# Swapping side chains on a minibinder against cysteine-rich DPF motif domain-containing protein 1

The target is cysteine-rich DPF motif domain-containing protein 1 from Apocrita, or possibly one domain of it.

Target sequence: MENNKDDKRDVGGNFECSSCKLYEKFDYKGTKPPFARNILFLEDCYVMKDPFSLPNRGEVLVIGGDCSICNKQICSNCSIFYAKRFCNECLTNNVDKFPVQLITKIINTN

Starting binder: SYDFLMYLNKKGQIVFVDAKGKQITYTIKEAEEFINSLPELAREVFQKGFEYVKKGEAKFIIDKQGNAFLIFN

The predicted pose of the binder on its target:
Amino acid sequence: MENNKDDKRDVGGNFECSSCKLYEKFDYKGTKPPFARNILFLEDCYVMKDPFSLPNRGEVLVIGGDCSICNKQICSNCSIFYAKRFCNECLTNNVDKFPVQLITKIINTN
Amino acid sequence: SYDFLMYLNKKGQIVFVDAKGKQITYTIKEAEEFINSLPELAREVFQKGFEYVKKGEAKFIIDKQGNAFLIFN
Repeated sequence: MENNKDDKRDVGGNFECSSCKLYEKFDYKGTKPPFARNILFLEDCYVMKDPFSLPNRGEVLVIGGDCSICNKQICSNCSIFYAKRFCNECLTNNVDKFPVQLITKIINTN
Repeated sequence: SYDFLMYLNKKGQIVFVDAKGKQITYTIKEAEEFINSLPELAREVFQKGFEYVKKGEAKFIIDKQGNAFLIFN
């Protein structure tokens, strides 16, 4: 007999971006969404299953993730991903760790 | 679409493709050296993806929203 009760792991949850306050429900948080077997994310993502997109695509929609430094929830549009996800505040506080071209793009130069 | 794609071609070479579709082809050794030269924050993730790509098991992608993932063949 299984003793695992489970809790809410399979139910998904609510995501709110700490920056723009985007609010979405997610179906899965992690690196291996069960509904997209051929994908492995290289860090945890908040993900929706999209069964209504075109039949041959739209199986996974990434809403965002957690900032790798401050751990706040940040949507894809309010974060920068350079191998790991960072919010803008943590990126600017750690600018010496990033390529200058990335920093220039964030500051909106040319 | 994607901001970065890395895959193994049929000649056993590593192909990097940027967001504009520009390609650079490396030997496996050259690609490894490039990845090992990356800043520390990026190096671990690219090295992990490269281990699958160099064996031909997957493609490594950074999408337009910046998510890094592998798609297995």

All structures and binding changes here are a model's predictions, not laboratory observations.

## The binder's second helix and its strands

The first candidate pairs p.Leu41Trp with p.Ala68Trp. The binder's helical Leu41 rests on target Phe86 and Phe98, while its Ala68, in the fifth strand, touches target Leu42 and Phe81 and shares a backbone hydrogen bond with Leu42. The result: no change in predicted binding. The pose shifts, with Trp41 meeting target Tyr82 and Pro99, and Trp68 keeping the hydrogen bond while lying against Phe81 and Tyr82. The large rings seem to trade one set of contacts for another. The starting design remains the template, meaning the best so far.

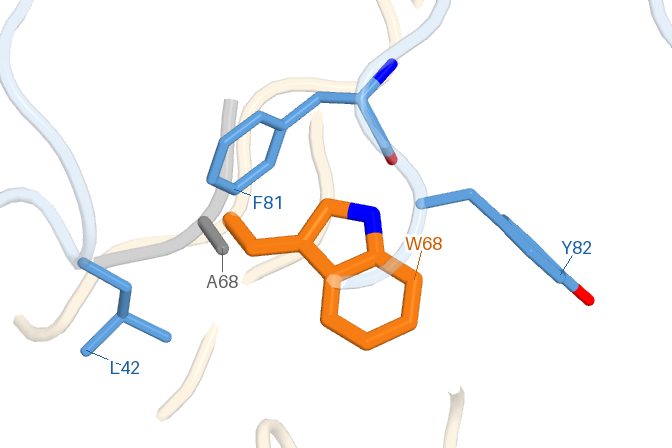
Close-up of p.Ala68Trp with target Leu42, Phe81 and Tyr82, showing the old side chain in gray, the new one in orange and target residues in blue. These views use one predicted model apiece and draw its polar contacts as dashes; a bond that most other predictions lack is treated as absent in the text.

Next come p.Phe60Leu and p.Leu70Glu. Both old side chains touch target Leu42, and binder Leu70 also contacts target Leu40 through side-chain packing and a backbone hydrogen bond. This variant's modelled engagement likely remains steady. Leu60 only grazes Leu42, and Glu70 keeps just the hydrogen bond, while binder Phe72 gains contact with target Asn38. Backbone pairing may matter more here than the lost packing.

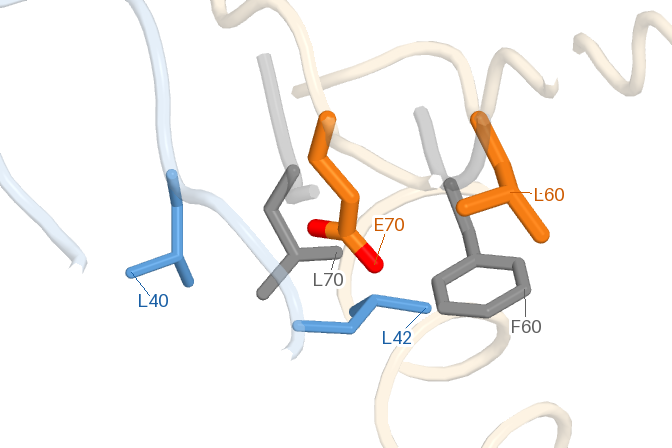
The swaps p.Leu70Glu and p.Phe60Leu beside target Leu40 and Leu42.

The pair p.Tyr26Phe and p.Glu51Lys alters third-strand and second-helix residues that have no lasting target contact. Predicted binding afterward is the same. Neither replacement engages the target, which probably explains the tie.

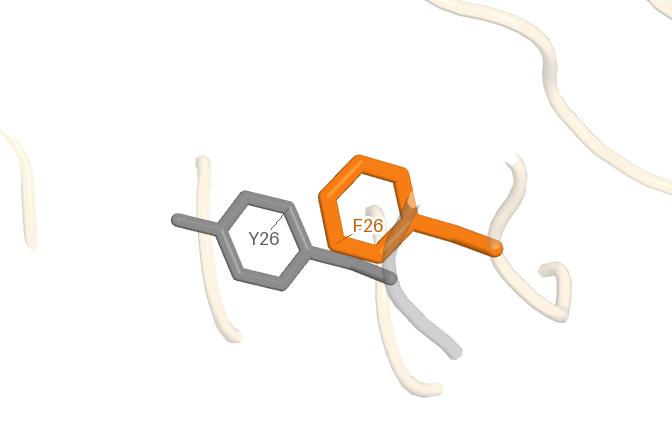
The swap p.Tyr26Phe, with no target residue near enough to draw.

With p.Asn67Lys, a fifth-strand asparagine that sits against target Val62 and hydrogen-bonds to target Arg85 becomes lysine. This candidate is predicted to underperform the template. No reliable bound arrangement emerges, so its contacts are unknown. Plausibly, replacing a neutral hydrogen-bond partner with a positive charge beside arginine is costly.

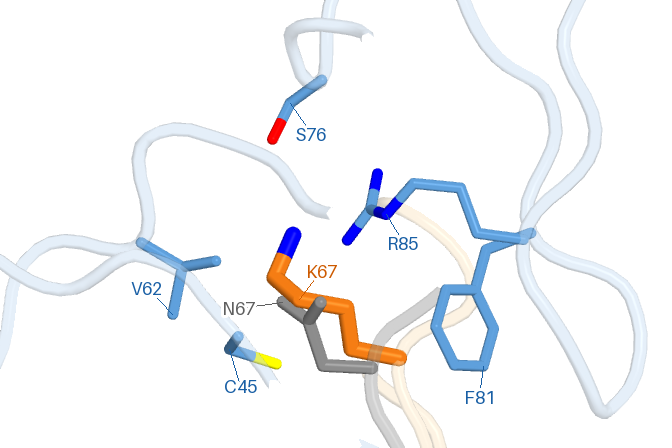
The swap p.Asn67Lys among target Cys45, Val62, Ser76, Phe81 and Arg85.

The swap p.Ala42Phe enlarges a helix residue that nestles against target Tyr82. The prediction: a worse binder. The model cannot place this variant with confidence. My inference is that the helix lies too close to the target here to fit a ring.

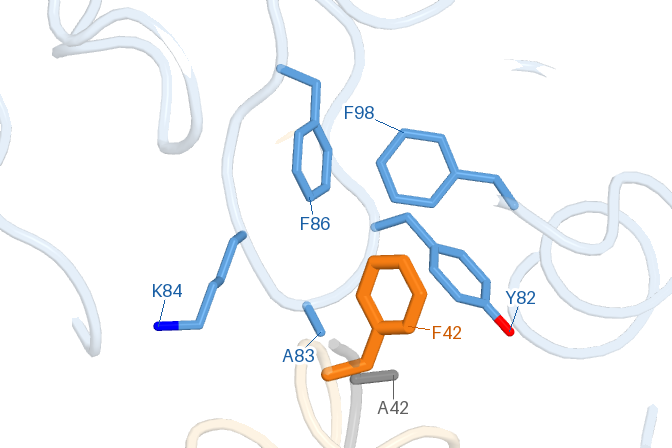
The swap p.Ala42Phe with target Tyr82, Ala83, Lys84, Phe86 and Phe98.

In the binder's second strand, p.Gln13Glu changes a residue with no persistent target contact. Computed engagement likely holds steady. Glu13 also stays clear of the target, so its charge presumably has little to act on.

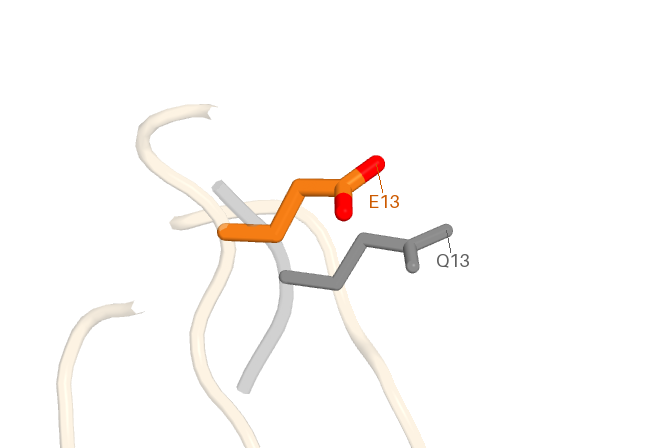
The swap p.Gln13Glu, with no target residue within drawing range.

## Around target Leu40 and Phe86

The swap p.Leu70Val shortens the binder side chain that touches target Leu40 and Leu42. Modelled binding is about the same, so the template stays. Val70 keeps the hydrogen bond and packing with Leu40 but loses Leu42, while binder Pro39 picks up target Pro99. Reaching Leu42 from this position appears optional.

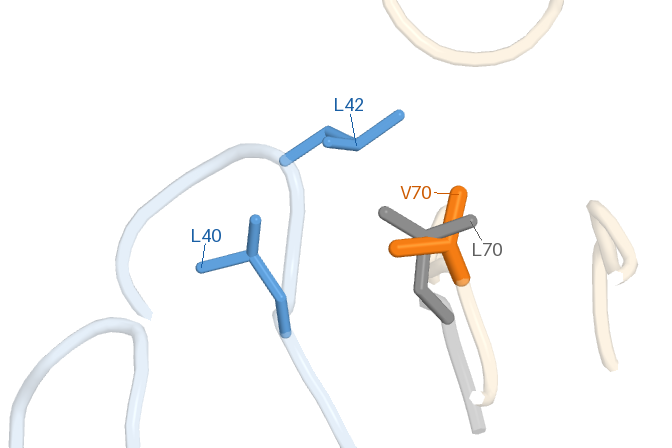
The swap p.Leu70Val next to target Leu40 and Leu42.

Now take p.Leu41Phe with p.Gly49Ala, both in the second helix. Binder Leu41 leans on target Phe86 and Phe98, and Gly49 has no regular partner. The pair is predicted to outperform the template by a wide margin, and it becomes the new template.

Phe41 keeps both aromatic partners and adds target Tyr82 and Lys84, while Ala49 just brushes target Leu42. Phenylalanine may fill this aromatic patch better than leucine, without the displacement seen in the double-tryptophan candidate. Alanine also generally stabilizes a helix relative to glycine. The swaps arrive together, so neither can take sole credit.

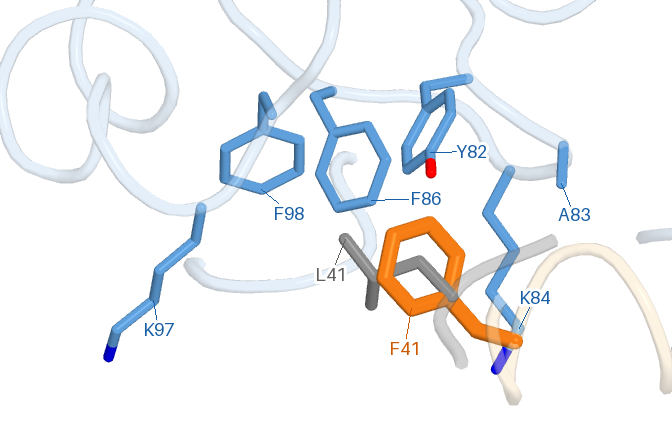
The swap p.Leu41Phe amid target Tyr82, Ala83, Lys84, Phe86, Lys97 and Phe98.

At the end of the fifth strand, p.Phe72Tyr adds a hydroxyl to a ring lying on target Leu40, in a residue whose backbone bonds to target Asn38. The computed verdict: a worse binder. Tyr72 retains both interactions and also packs against Asn38, so the contacts don't explain the decline.

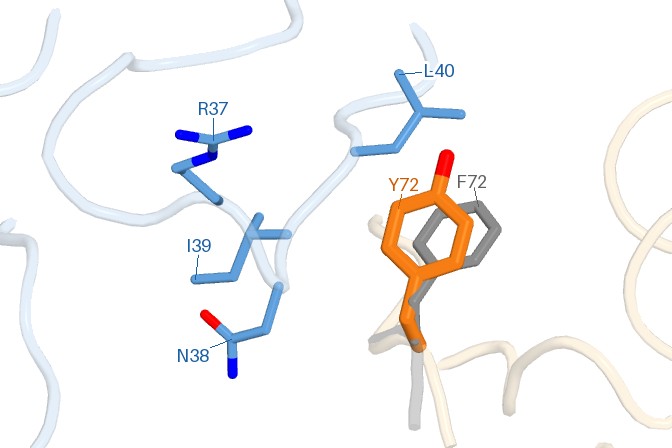
The swap p.Phe72Tyr with target Arg37, Asn38, Ile39 and Leu40.

The next candidate combines p.Leu38Ile with p.Phe72His. The binder's loop residue Leu38 skims target Ile106, and Phe72 has the Leu40 and Asn38 contacts just described. Predicted engagement likely fades sharply. Ile38 has no stable contact, and His72 keeps the backbone bond but packs on Asn38 instead of Leu40. Together with the tyrosine result, this suggests that position 72 prefers a nonpolar ring, though Ile38 may share the blame.

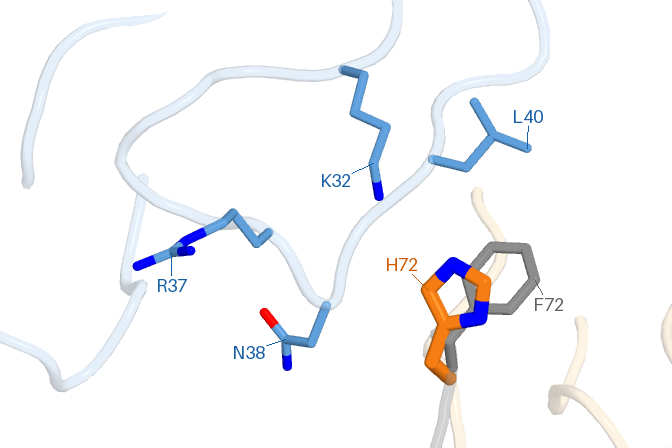
The swap p.Phe72His with target Lys32, Arg37, Asn38 and Leu40.

Then p.Leu70Val returns on the template carrying Phe41 and Ala49, where Leu70 still touches target Leu40 and Leu42. Binding is now predicted to be stronger, and the swap is kept. As before, Val70 holds Leu40 and releases Leu42, so contacts alone don't account for the different outcome. Valine's preference for strands might pay off only once the helix is better seated.

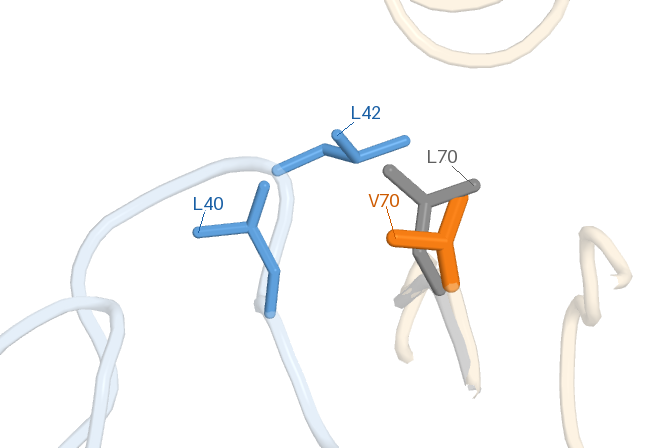
The swap p.Leu70Val on the updated template, beside target Leu40 and Leu42.

## The face around target Tyr82 and Lys84

With p.Val45Arg, a helix valine touching target Leu42, Ala83 and Lys84 becomes long and charged. Against the template, the model has it underperforming. Arg45 still touches Leu42 and Lys84, forms a salt bridge with target Glu43 and hydrogen-bonds to the Ala83 backbone, and binder Gln65 gains contact with target Ser76. However, binder Glu44 loses its salt bridge to Lys84. The new polar bonds apparently don't repay that loss and the removal of a compact hydrophobic group.

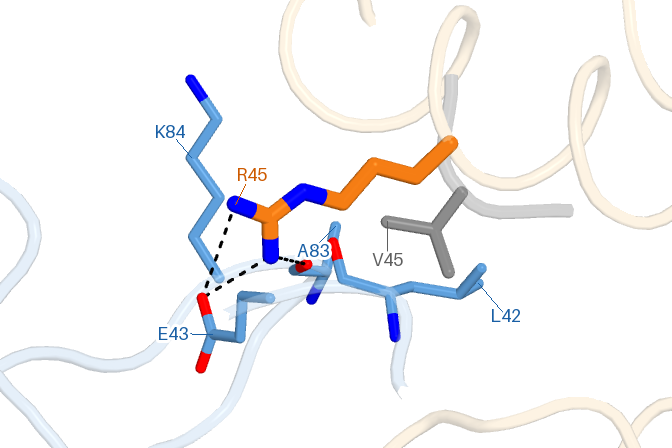
The swap p.Val45Arg with target Leu42, Glu43, Ala83 and Lys84.

In the loop before that helix, p.Pro39Phe replaces a proline resting on target Tyr82 and Pro99. The forecast: a better binder, which takes over as template. Phe39 keeps those partners and adds target Lys97 and Phe98. Binder Phe41 also gains target Ile69 and Lys97, although binder Ala68 stops packing on target Leu42. The larger ring probably extends the aromatic cluster and buries more nonpolar surface.

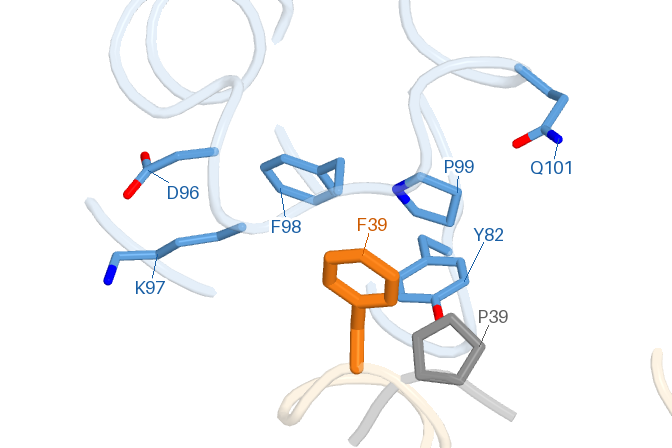
The swap p.Pro39Phe with target Tyr82, Asp96, Lys97, Phe98, Pro99 and Gln101.

The pair p.Phe39Tyr and p.Phe69Tyr puts hydroxyls on that loop ring and on a fifth-strand ring that contacts target Ile39 and Phe41. Engagement in the model likely stays level, and the template keeps its phenylalanines. Both tyrosines retain the same partners, suggesting that the rings do the work and the hydroxyls are tolerated.

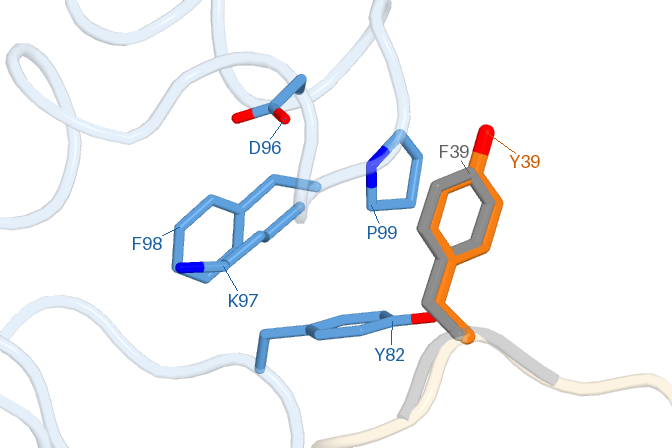
The swap p.Phe39Tyr with target Tyr82, Asp96, Lys97, Phe98 and Pro99.

## Near the binder's termini

The swap p.Tyr2Lys changes a loop residue with no sustained target contact. Expected binding is unchanged. Lys2 finds no partner either, and binder Phe46 loses its contact with target Ala83 at no evident cost.

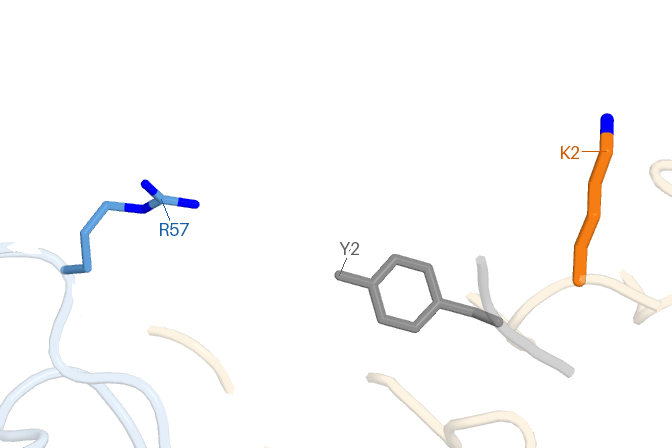
The swap p.Tyr2Lys near target Arg57.

With p.Ile71Trp, a fifth-strand residue that only grazes target Asn38 and Ile39 becomes much larger. This candidate is predicted to match the template, so it is not adopted. Trp71 packs against both residues, and binder Phe72 gains a backbone hydrogen bond to Asn38. Extra contact at this edge seems to buy little.

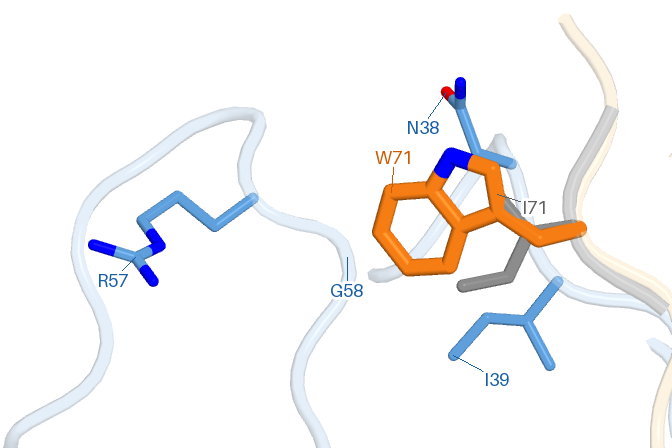
The swap p.Ile71Trp with target Asn38, Ile39, Arg57 and Gly58.

## What this target wants

The best design carries p.Pro39Phe, p.Leu41Phe, p.Gly49Ala and p.Leu70Val. It is predicted to bind far better than the start, with a confidently modelled interface.

Final binder: SYDFLMYLNKKGQIVFVDAKGKQITYTIKEAEEFINSLFEFAREVFQKAFEYVKKGEAKFIIDKQGNAFVIFN

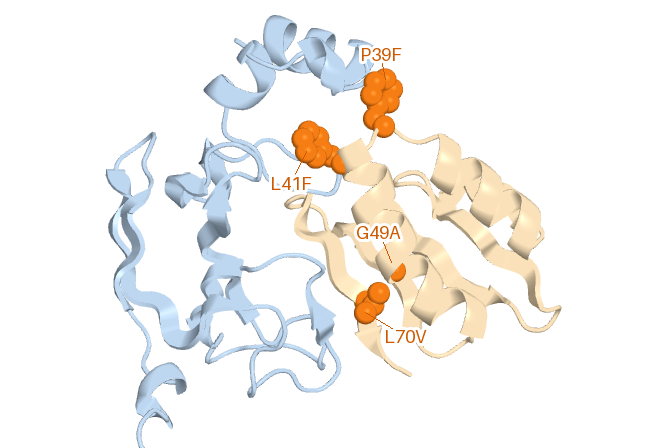
The whole final complex, with the target in pale blue, the binder in pale orange and side chains that differ from the start as orange spheres.

The predictions favor aromatic rings against the target's Tyr82, Phe86, Phe98 and Pro99 patch: phenylalanine or tyrosine at binder position 39, and phenylalanine at 41, tested alongside Ala49. Nearby, they favor a small Ala42, a compact hydrophobic Val45, and keeping Glu44 paired with target Lys84.

The other anchor is the binder's fifth strand, where Ala68, Val70 and Phe72 form backbone hydrogen bonds with target Leu42, Leu40 and Asn38, respectively. Here the model prefers a neutral Asn67 beside target Arg85, valine at 70 once the helix swaps are present, and a nonpolar ring at 72. Either phenylalanine or tyrosine suits position 69.

On these predictions, avoid bulk at binder position 42, positive charge at 45 or 67, and polar rings at 72. Expect little from swaps away from the interface, and don't assume that added contacts mean tighter predicted binding.